# Side-chain swaps in a nanobody directed at a DUF6294 protein

The surface covered by this nanobody is an acidic patch of loops and strands on a DUF6294 domain-containing protein from Arachidicoccus sp. BS20. All structures and binding effects here are computed, not measured, and may be mistaken.

Target sequence: MPHKSFAFQEIRKGDCTIFSGATFTLYANGAINWRCNIKSSDSGDEWDGYIICYNANNVELWREHFHFDIHDGNVIKRWDETRKPDTKKAHSFNEANRIVFTCNC

Starting nanobody: QVQLVESGGGLVQAGGSLRLSCAASGFLGNVTRMAWYRQAPGKEREWVAAINVPRGSTRYADSVKGRFTISRDNAKNTVYLQMNSLKPEDTAVYYCNVKERISDSPNKKYWGQGTQVTVSA

Numbering is sequential along each chain and follows no antibody scheme. The patch includes the target's loop from Asp42 to Gly44, with Asp15, Asp45, Glu46, Asp48 and Asp69 around it. The binder meets it with all three complementarity-determining regions (CDRs), while framework residues Trp47 and Tyr60 reach target His71. Each design is built on the running best, initially the starting nanobody, and compared with it.

## 1. Position 33

For the variant with threonine in place of Arg33, predicted affinity falls. This CDR1 arginine forms a salt bridge with target Asp45 and a hydrogen bond to the backbone of target Ser43. Short, neutral threonine probably cannot supply either, and the variant has no reliable placement on the target.

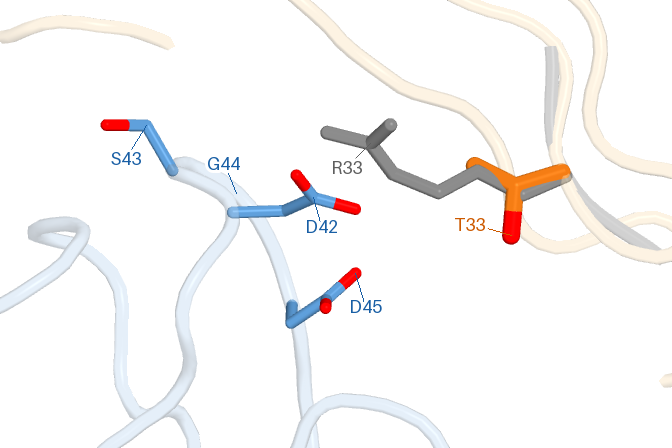
Threonine (orange) in place of Arg33 (gray), overlaid on the earlier pose, with target residues 42 to 45 in blue. Each close-up shows one of several predicted models, with close polar atoms joined by dashes; some don't hold up in repeat predictions, and the text doesn't count them.

## 2. Positions 50, 52 and 57

With valine in place of Ala50 and glycines in place of Asn52 and Ser57, the binder is predicted to underperform the running best. In CDR2, Ala50 grazes target Gly44, while Asn52 and Ser57 both hydrogen-bond to target Glu46. No dependable pose emerges. Removing those polar side chains is a plausible cause, although valine could also crowd the loop.

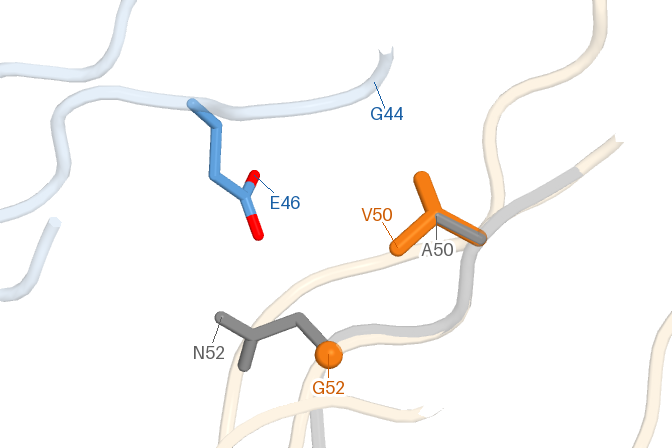
The Val50 and Gly52 swaps, overlaid on the earlier pose beside target Gly44 and Glu46.

## 3. Positions 55, 57 and 59

Glutamine in place of Arg55, proline in place of Ser57 and methionine in place of Arg59 together lower predicted affinity. These CDR2 arginines pair with target Asp48 and Glu46 respectively, and the serine also bonds to Glu46. The binding mode becomes uncertain, perhaps through lost charge or proline's constraint on the backbone.

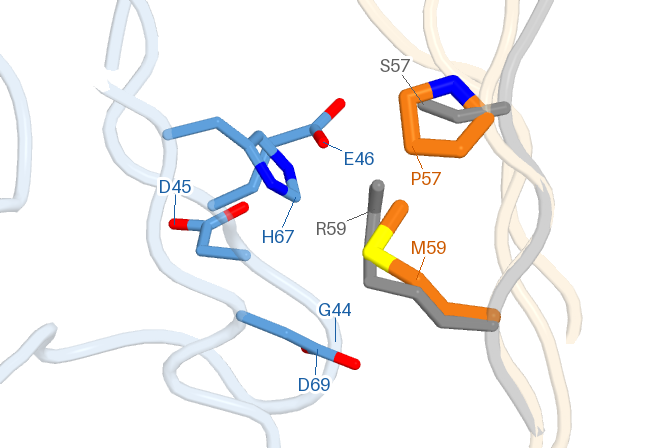
The Pro57 and Met59 swaps, overlaid on the earlier pose near target Glu46, His67 and Asp69.

## 4. Position 59

Leucine in place of Arg59 pushes predicted binding upward. It gives up arginine's salt bridge to target Glu46 and hydrogen bond to the Gly44 backbone, but still rests against target Gly44, Asp45 and Asp69. Binder Arg33 trades its Asp45 salt bridge for a bond to the Gly44 backbone, and binder Asp104 pairs with target Lys13. Nonpolar contact seems sufficient here, and the benefit may lie in these wider adjustments. Leu59 is carried forward.

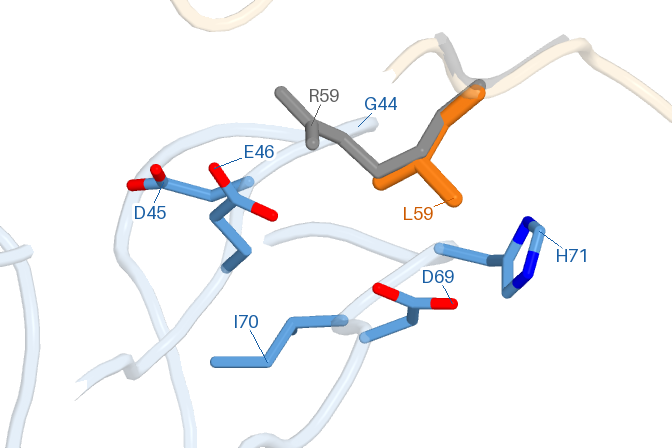
Leucine in place of Arg59, near target Gly44, Asp45, Glu46 and Asp69.

## 5. Position 99

Much weaker binding is computed for tyrosine in place of Lys99. This CDR3 lysine forms salt bridges with target Asp15, Asp42 and Asp45. A neutral ring presumably leaves their clustered charge uncompensated, and the model cannot place the variant with confidence.

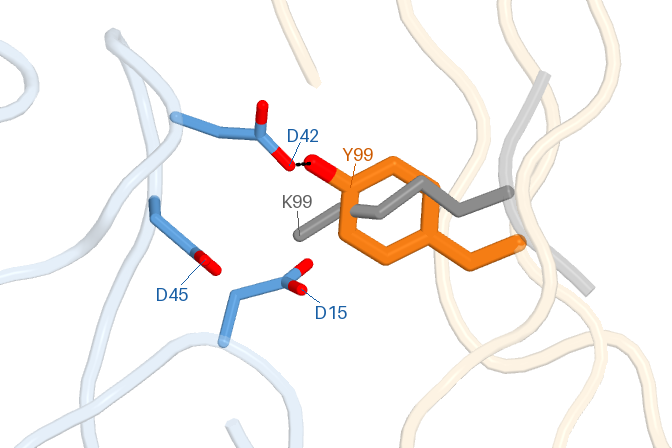
Tyrosine in place of Lys99, with target Asp15, Asp42 and Asp45.

## 6. Positions 52, 55 and 107

There is reason to expect that glycine in place of Asn52, with histidines in place of Arg55 and Asn107, makes binding much weaker. Asn52 bonds to target Glu46, Arg55 pairs with Glu46 and Asp48, and Asn107 in CDR3 bonds to target Asp15. Each swap thus disturbs a partner of a carboxylate, and mostly neutral histidine is a poor substitute for arginine's charge. The pose is unresolved, and no single swap can be blamed.

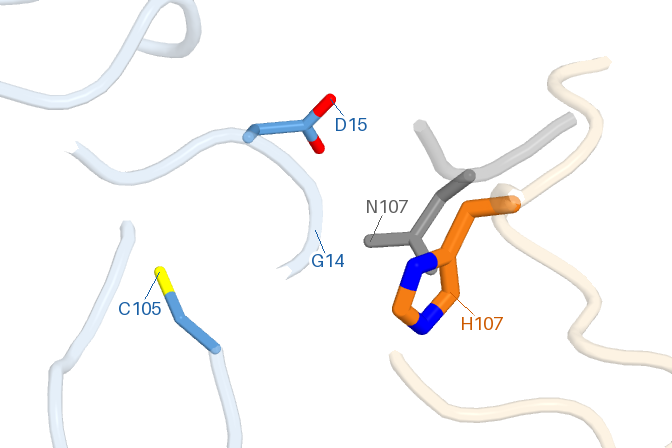
Histidine in place of Asn107, overlaid on the earlier pose near target Gly14 and Asp15.

## 7. Positions 33, 59 and 99

For the variant with tryptophan in place of Arg33, valine in place of Leu59 and arginine in place of Lys99, predicted affinity falls sharply. No trustworthy pose is found. Position 99 keeps its charge and position 59 stays nonpolar, so suspicion falls on tryptophan, which is unlikely to reproduce Arg33's bonds to the backbone of target Ser43 and Gly44. The combination cannot establish this.

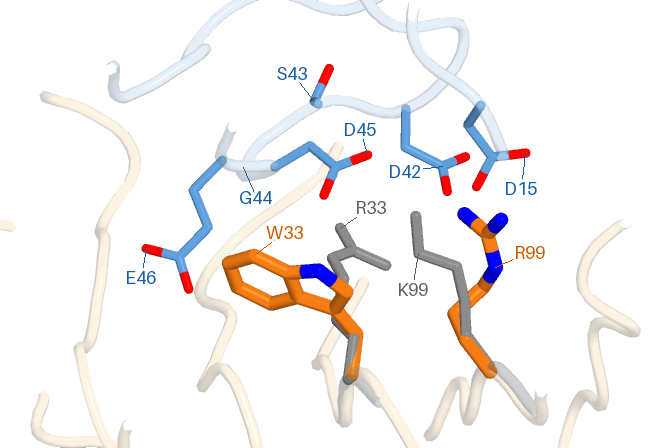
The Trp33 and Arg99 swaps, overlaid on the earlier pose near target Asp15 and residues 42 to 46.

## 8. Position 33

With phenylalanine in place of Arg33, the binder is expected to fall far short of the running best. Its placement is again doubtful. The ring offers bulk but neither charge nor hydrogen-bond donors. Taken with the threonine result, this suggests that the target loop needs arginine's polar tip.

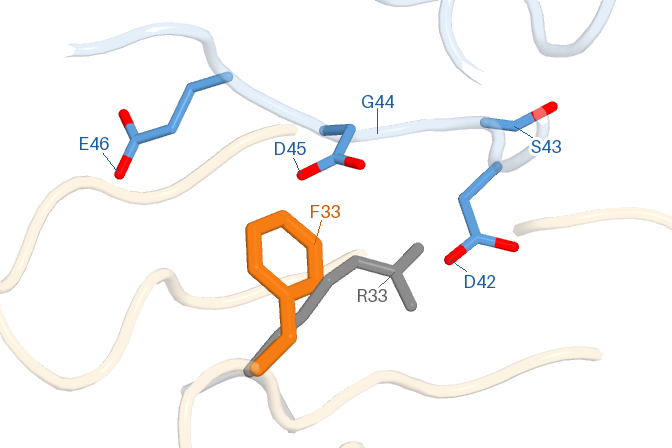
Phenylalanine in place of Arg33, overlaid on the earlier pose beside target residues 42 to 46.

## 9. Position 106

Valine in place of Pro106 raises predicted affinity. This CDR3 proline only brushes target Gly14 and Asp15, and valine makes no lasting contact, so local contacts do not explain the gain. Elsewhere, binder Arg55 bonds to target His67, Arg101 bonds to the backbone of target Cys103, and Asp104 settles against target Lys13. Removing proline may let the loop seat itself better. Val106 is kept.

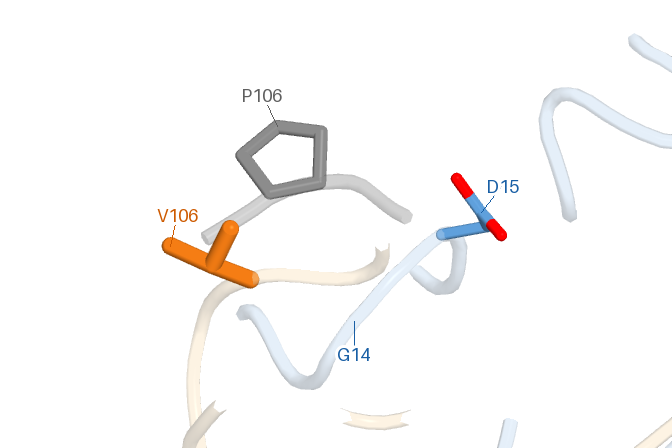
Valine in place of Pro106, near target Gly14 and Asp15.

## 10. Position 55

Asparagine in place of Arg55 pushes predicted binding steeply downward. The arginine bridges target Glu46 and Asp48, and both lies against and bonds to target His67. Asparagine probably lacks the reach and charge to serve these strand residues, and no convincing pose remains.

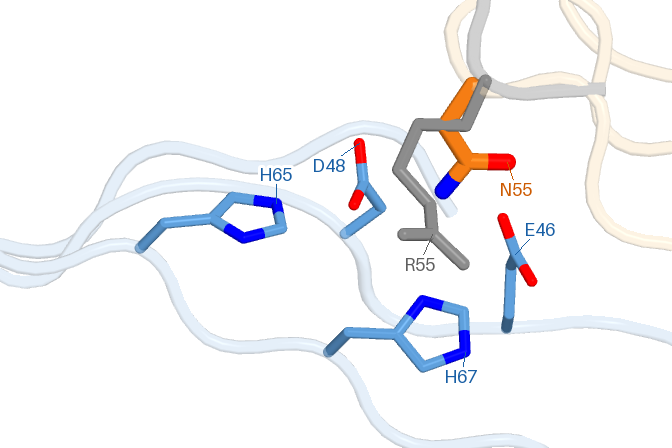
Asparagine in place of Arg55, overlaid on the earlier pose near target Glu46, Asp48 and His67.

## 11. Position 99

Tighter binding is computed for arginine in place of Lys99. The salt bridges to target Asp15, Asp42 and Asp45 all persist, and arginine's broad guanidinium group may span them more comfortably. Binder Arg101 gains a bond to the backbone of target Cys105, although Arg33 loses a salt bridge to target Asp42 and Arg55 leaves target His67. Arg99 joins the running best.

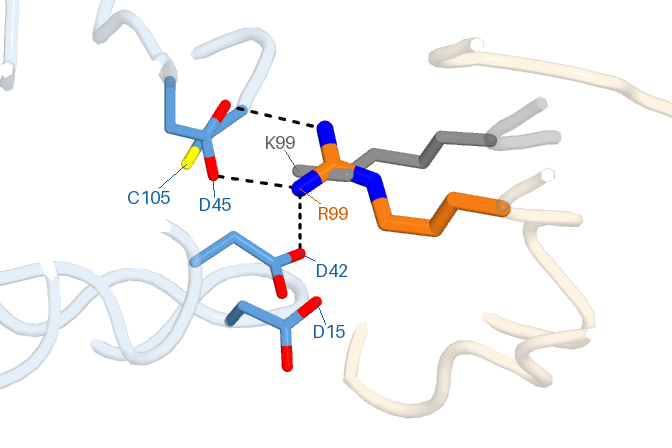
Arginine in place of Lys99, with target Asp15, Asp42, Asp45 and Cys105.

## 12. Position 59

There is reason to expect that arginine in place of Leu59 now makes binding neither appreciably stronger nor weaker. It adds salt bridges to target Glu46 and Asp69, but binder Arg33 and Ala50 lose their contacts with target Gly44, and Asn52 loses its bond to Glu46. These and other shifts seem to cancel, suggesting that leucine's earlier advantage depends on context. Leu59 stays.

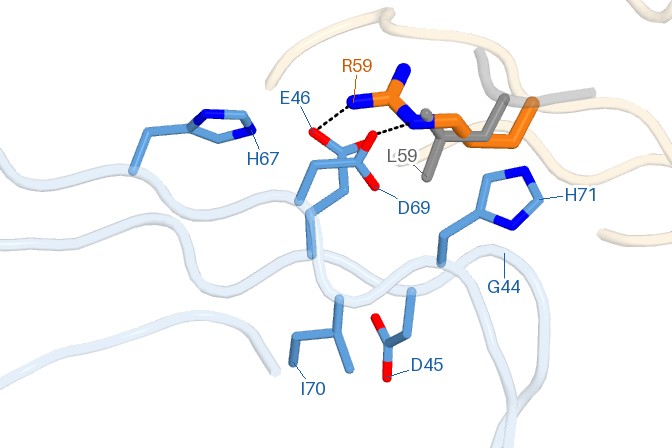
Arginine in place of Leu59, near target Gly44, Glu46, Asp69 and His71.

## 13. Position 99

For the variant with tyrosine in place of Arg99, predicted affinity drops greatly. The charged partner of target Asp15, Asp42 and Asp45 is removed, and the pose cannot be determined. Tyrosine fares poorly against both lysine and arginine, which points to positive charge as the requirement.

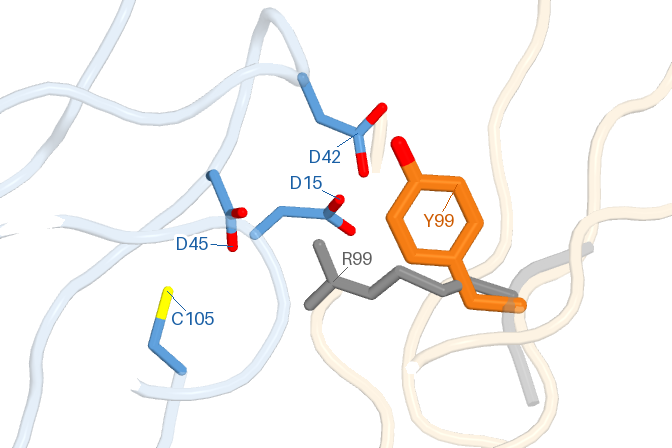
Tyrosine in place of Arg99, overlaid on the earlier pose near target Asp15, Asp42 and Asp45.

## 14. Positions 59, 99 and 101

With arginine in place of Leu59, lysine in place of Arg99 and glutamine in place of Arg101, the binder is modelled to trail the running best by far. Arg59 pairs with target Glu46 and Asp69, and Lys99 retains the aspartate cluster. In CDR3, Gln101 exchanges arginine's bond to the target Cys105 backbone for one to Cys103 and touches target Asn104, while binder Asp104 loses its backbone bond to target Gly14. The swaps at 99 and 101 are the likelier causes, but the contacts hardly explain so large a decline.

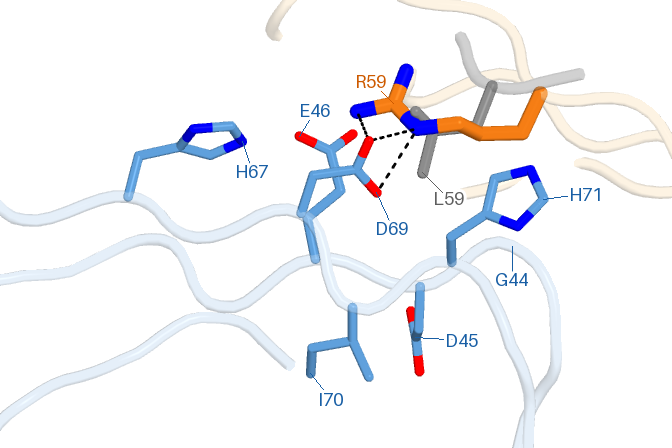
Arginine in place of Leu59 in this combination, near target Gly44, Glu46 and Asp69.

## 15. Positions 50, 59 and 109

Leucine in place of Ala50, methionine in place of Leu59 and proline in place of Lys109 lower predicted affinity greatly. Ala50 and Leu59 both lie against target Gly44, and Lys109 in CDR3 pairs with target Asp15 and Asp42. The variant has no credible pose. Crowding at the glycine, lost charge or a distorted CDR3 could each contribute.

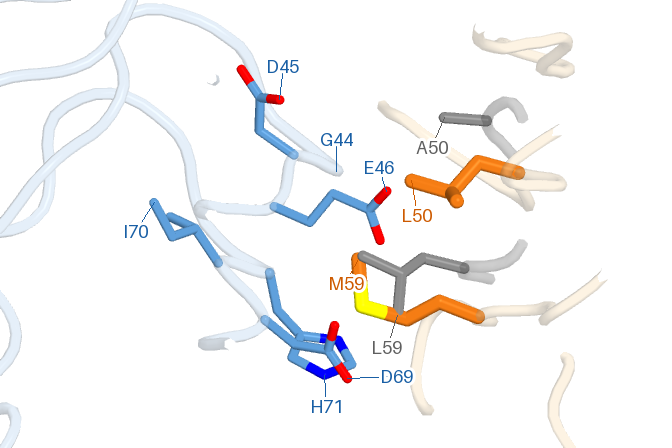
The Leu50 and Met59 swaps, near target Gly44, Glu46 and Asp69.

## 16. Positions 52, 59 and 104

Aspartate in place of Asn52, lysine in place of Leu59 and serine in place of Asp104 push predicted binding far downward. The binder adopts a different pose. Asp52 sits near the like-charged target Asp69 instead of bonding to Glu46, and Lys59 has no stable partner. Ser104 gives up target Lys13 and Gly14 for a backbone bond to target Asn104. Repulsion and the lost salt bridge may both matter.

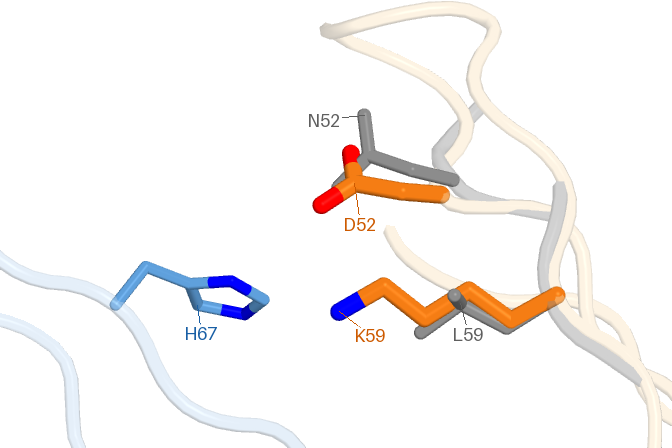
The Asp52 and Lys59 swaps, with the old binder overlaid on the new pose and target His67 drawn.

## 17. Positions 32, 59 and 105

Tighter binding is computed for asparagine in place of Thr32, arginine in place of Leu59 and threonine in place of Ser105. In CDR1, Asn32 bonds to the backbone of target Asn104, where threonine had no steady partner. Arg59 pairs with target Glu46 and Asp69. In CDR3, Thr105 forms a backbone-to-backbone bond with target Gly14, which serine only skimmed. Arg59 alone changed little and also brought that Gly14 bond, so Asn32 is a plausible contributor, though its effect is not isolated. All three swaps are kept.

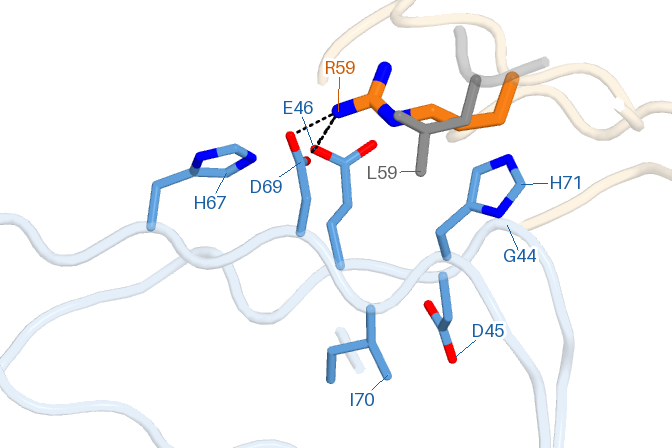
Arginine in place of Leu59 in this design, near target Gly44, Glu46, His67 and Asp69.

## What the predictions favor

Design 17 is the overall best, with a confidently modelled interface and far stronger predicted binding than the starting nanobody. It differs from the start at Asn32, Arg99, Thr105 and Val106, position 59 having returned to arginine.

Final sequence: QVQLVESGGGLVQAGGSLRLSCAASGFLGNVNRMAWYRQAPGKEREWVAAINVPRGSTRYADSVKGRFTISRDNAKNTVYLQMNSLKPEDTAVYYCNVRERISDTVNKKYWGQGTQVTVSA

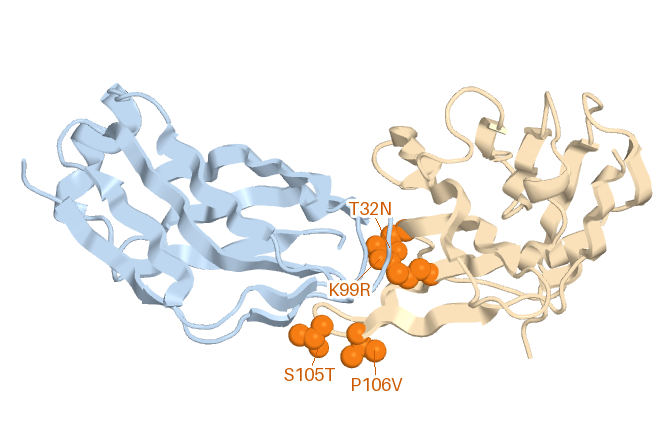
The final complex, with the target pale blue, the binder pale orange and side chains that differ from the start as orange spheres.

The predictions favor long, positively charged side chains at the core of the interface. Position 99 needs a cation for target Asp15, Asp42 and Asp45, with arginine preferred to lysine. Arg33 suits the backbone of the target's Asp42 to Gly44 loop, and Arg55 suits target Glu46 and Asp48. Position 59 accepts leucine or arginine, depending on context, and valine is preferred to proline at 106.

With less direct evidence, they favor polar side chains at binder positions 52 and 57 for target Glu46, Asn107 and Lys109 for target Asp15, and Asp104 for target Lys13. Asn32 and Arg101 supply hydrogen bonds to the backbone of the target's C-terminus.

They disfavor the short neutral and aromatic replacements tried at 33, 55 and 99. Added bulk at 50 and negative charge at 52 also look unpromising, although both appear only alongside other swaps.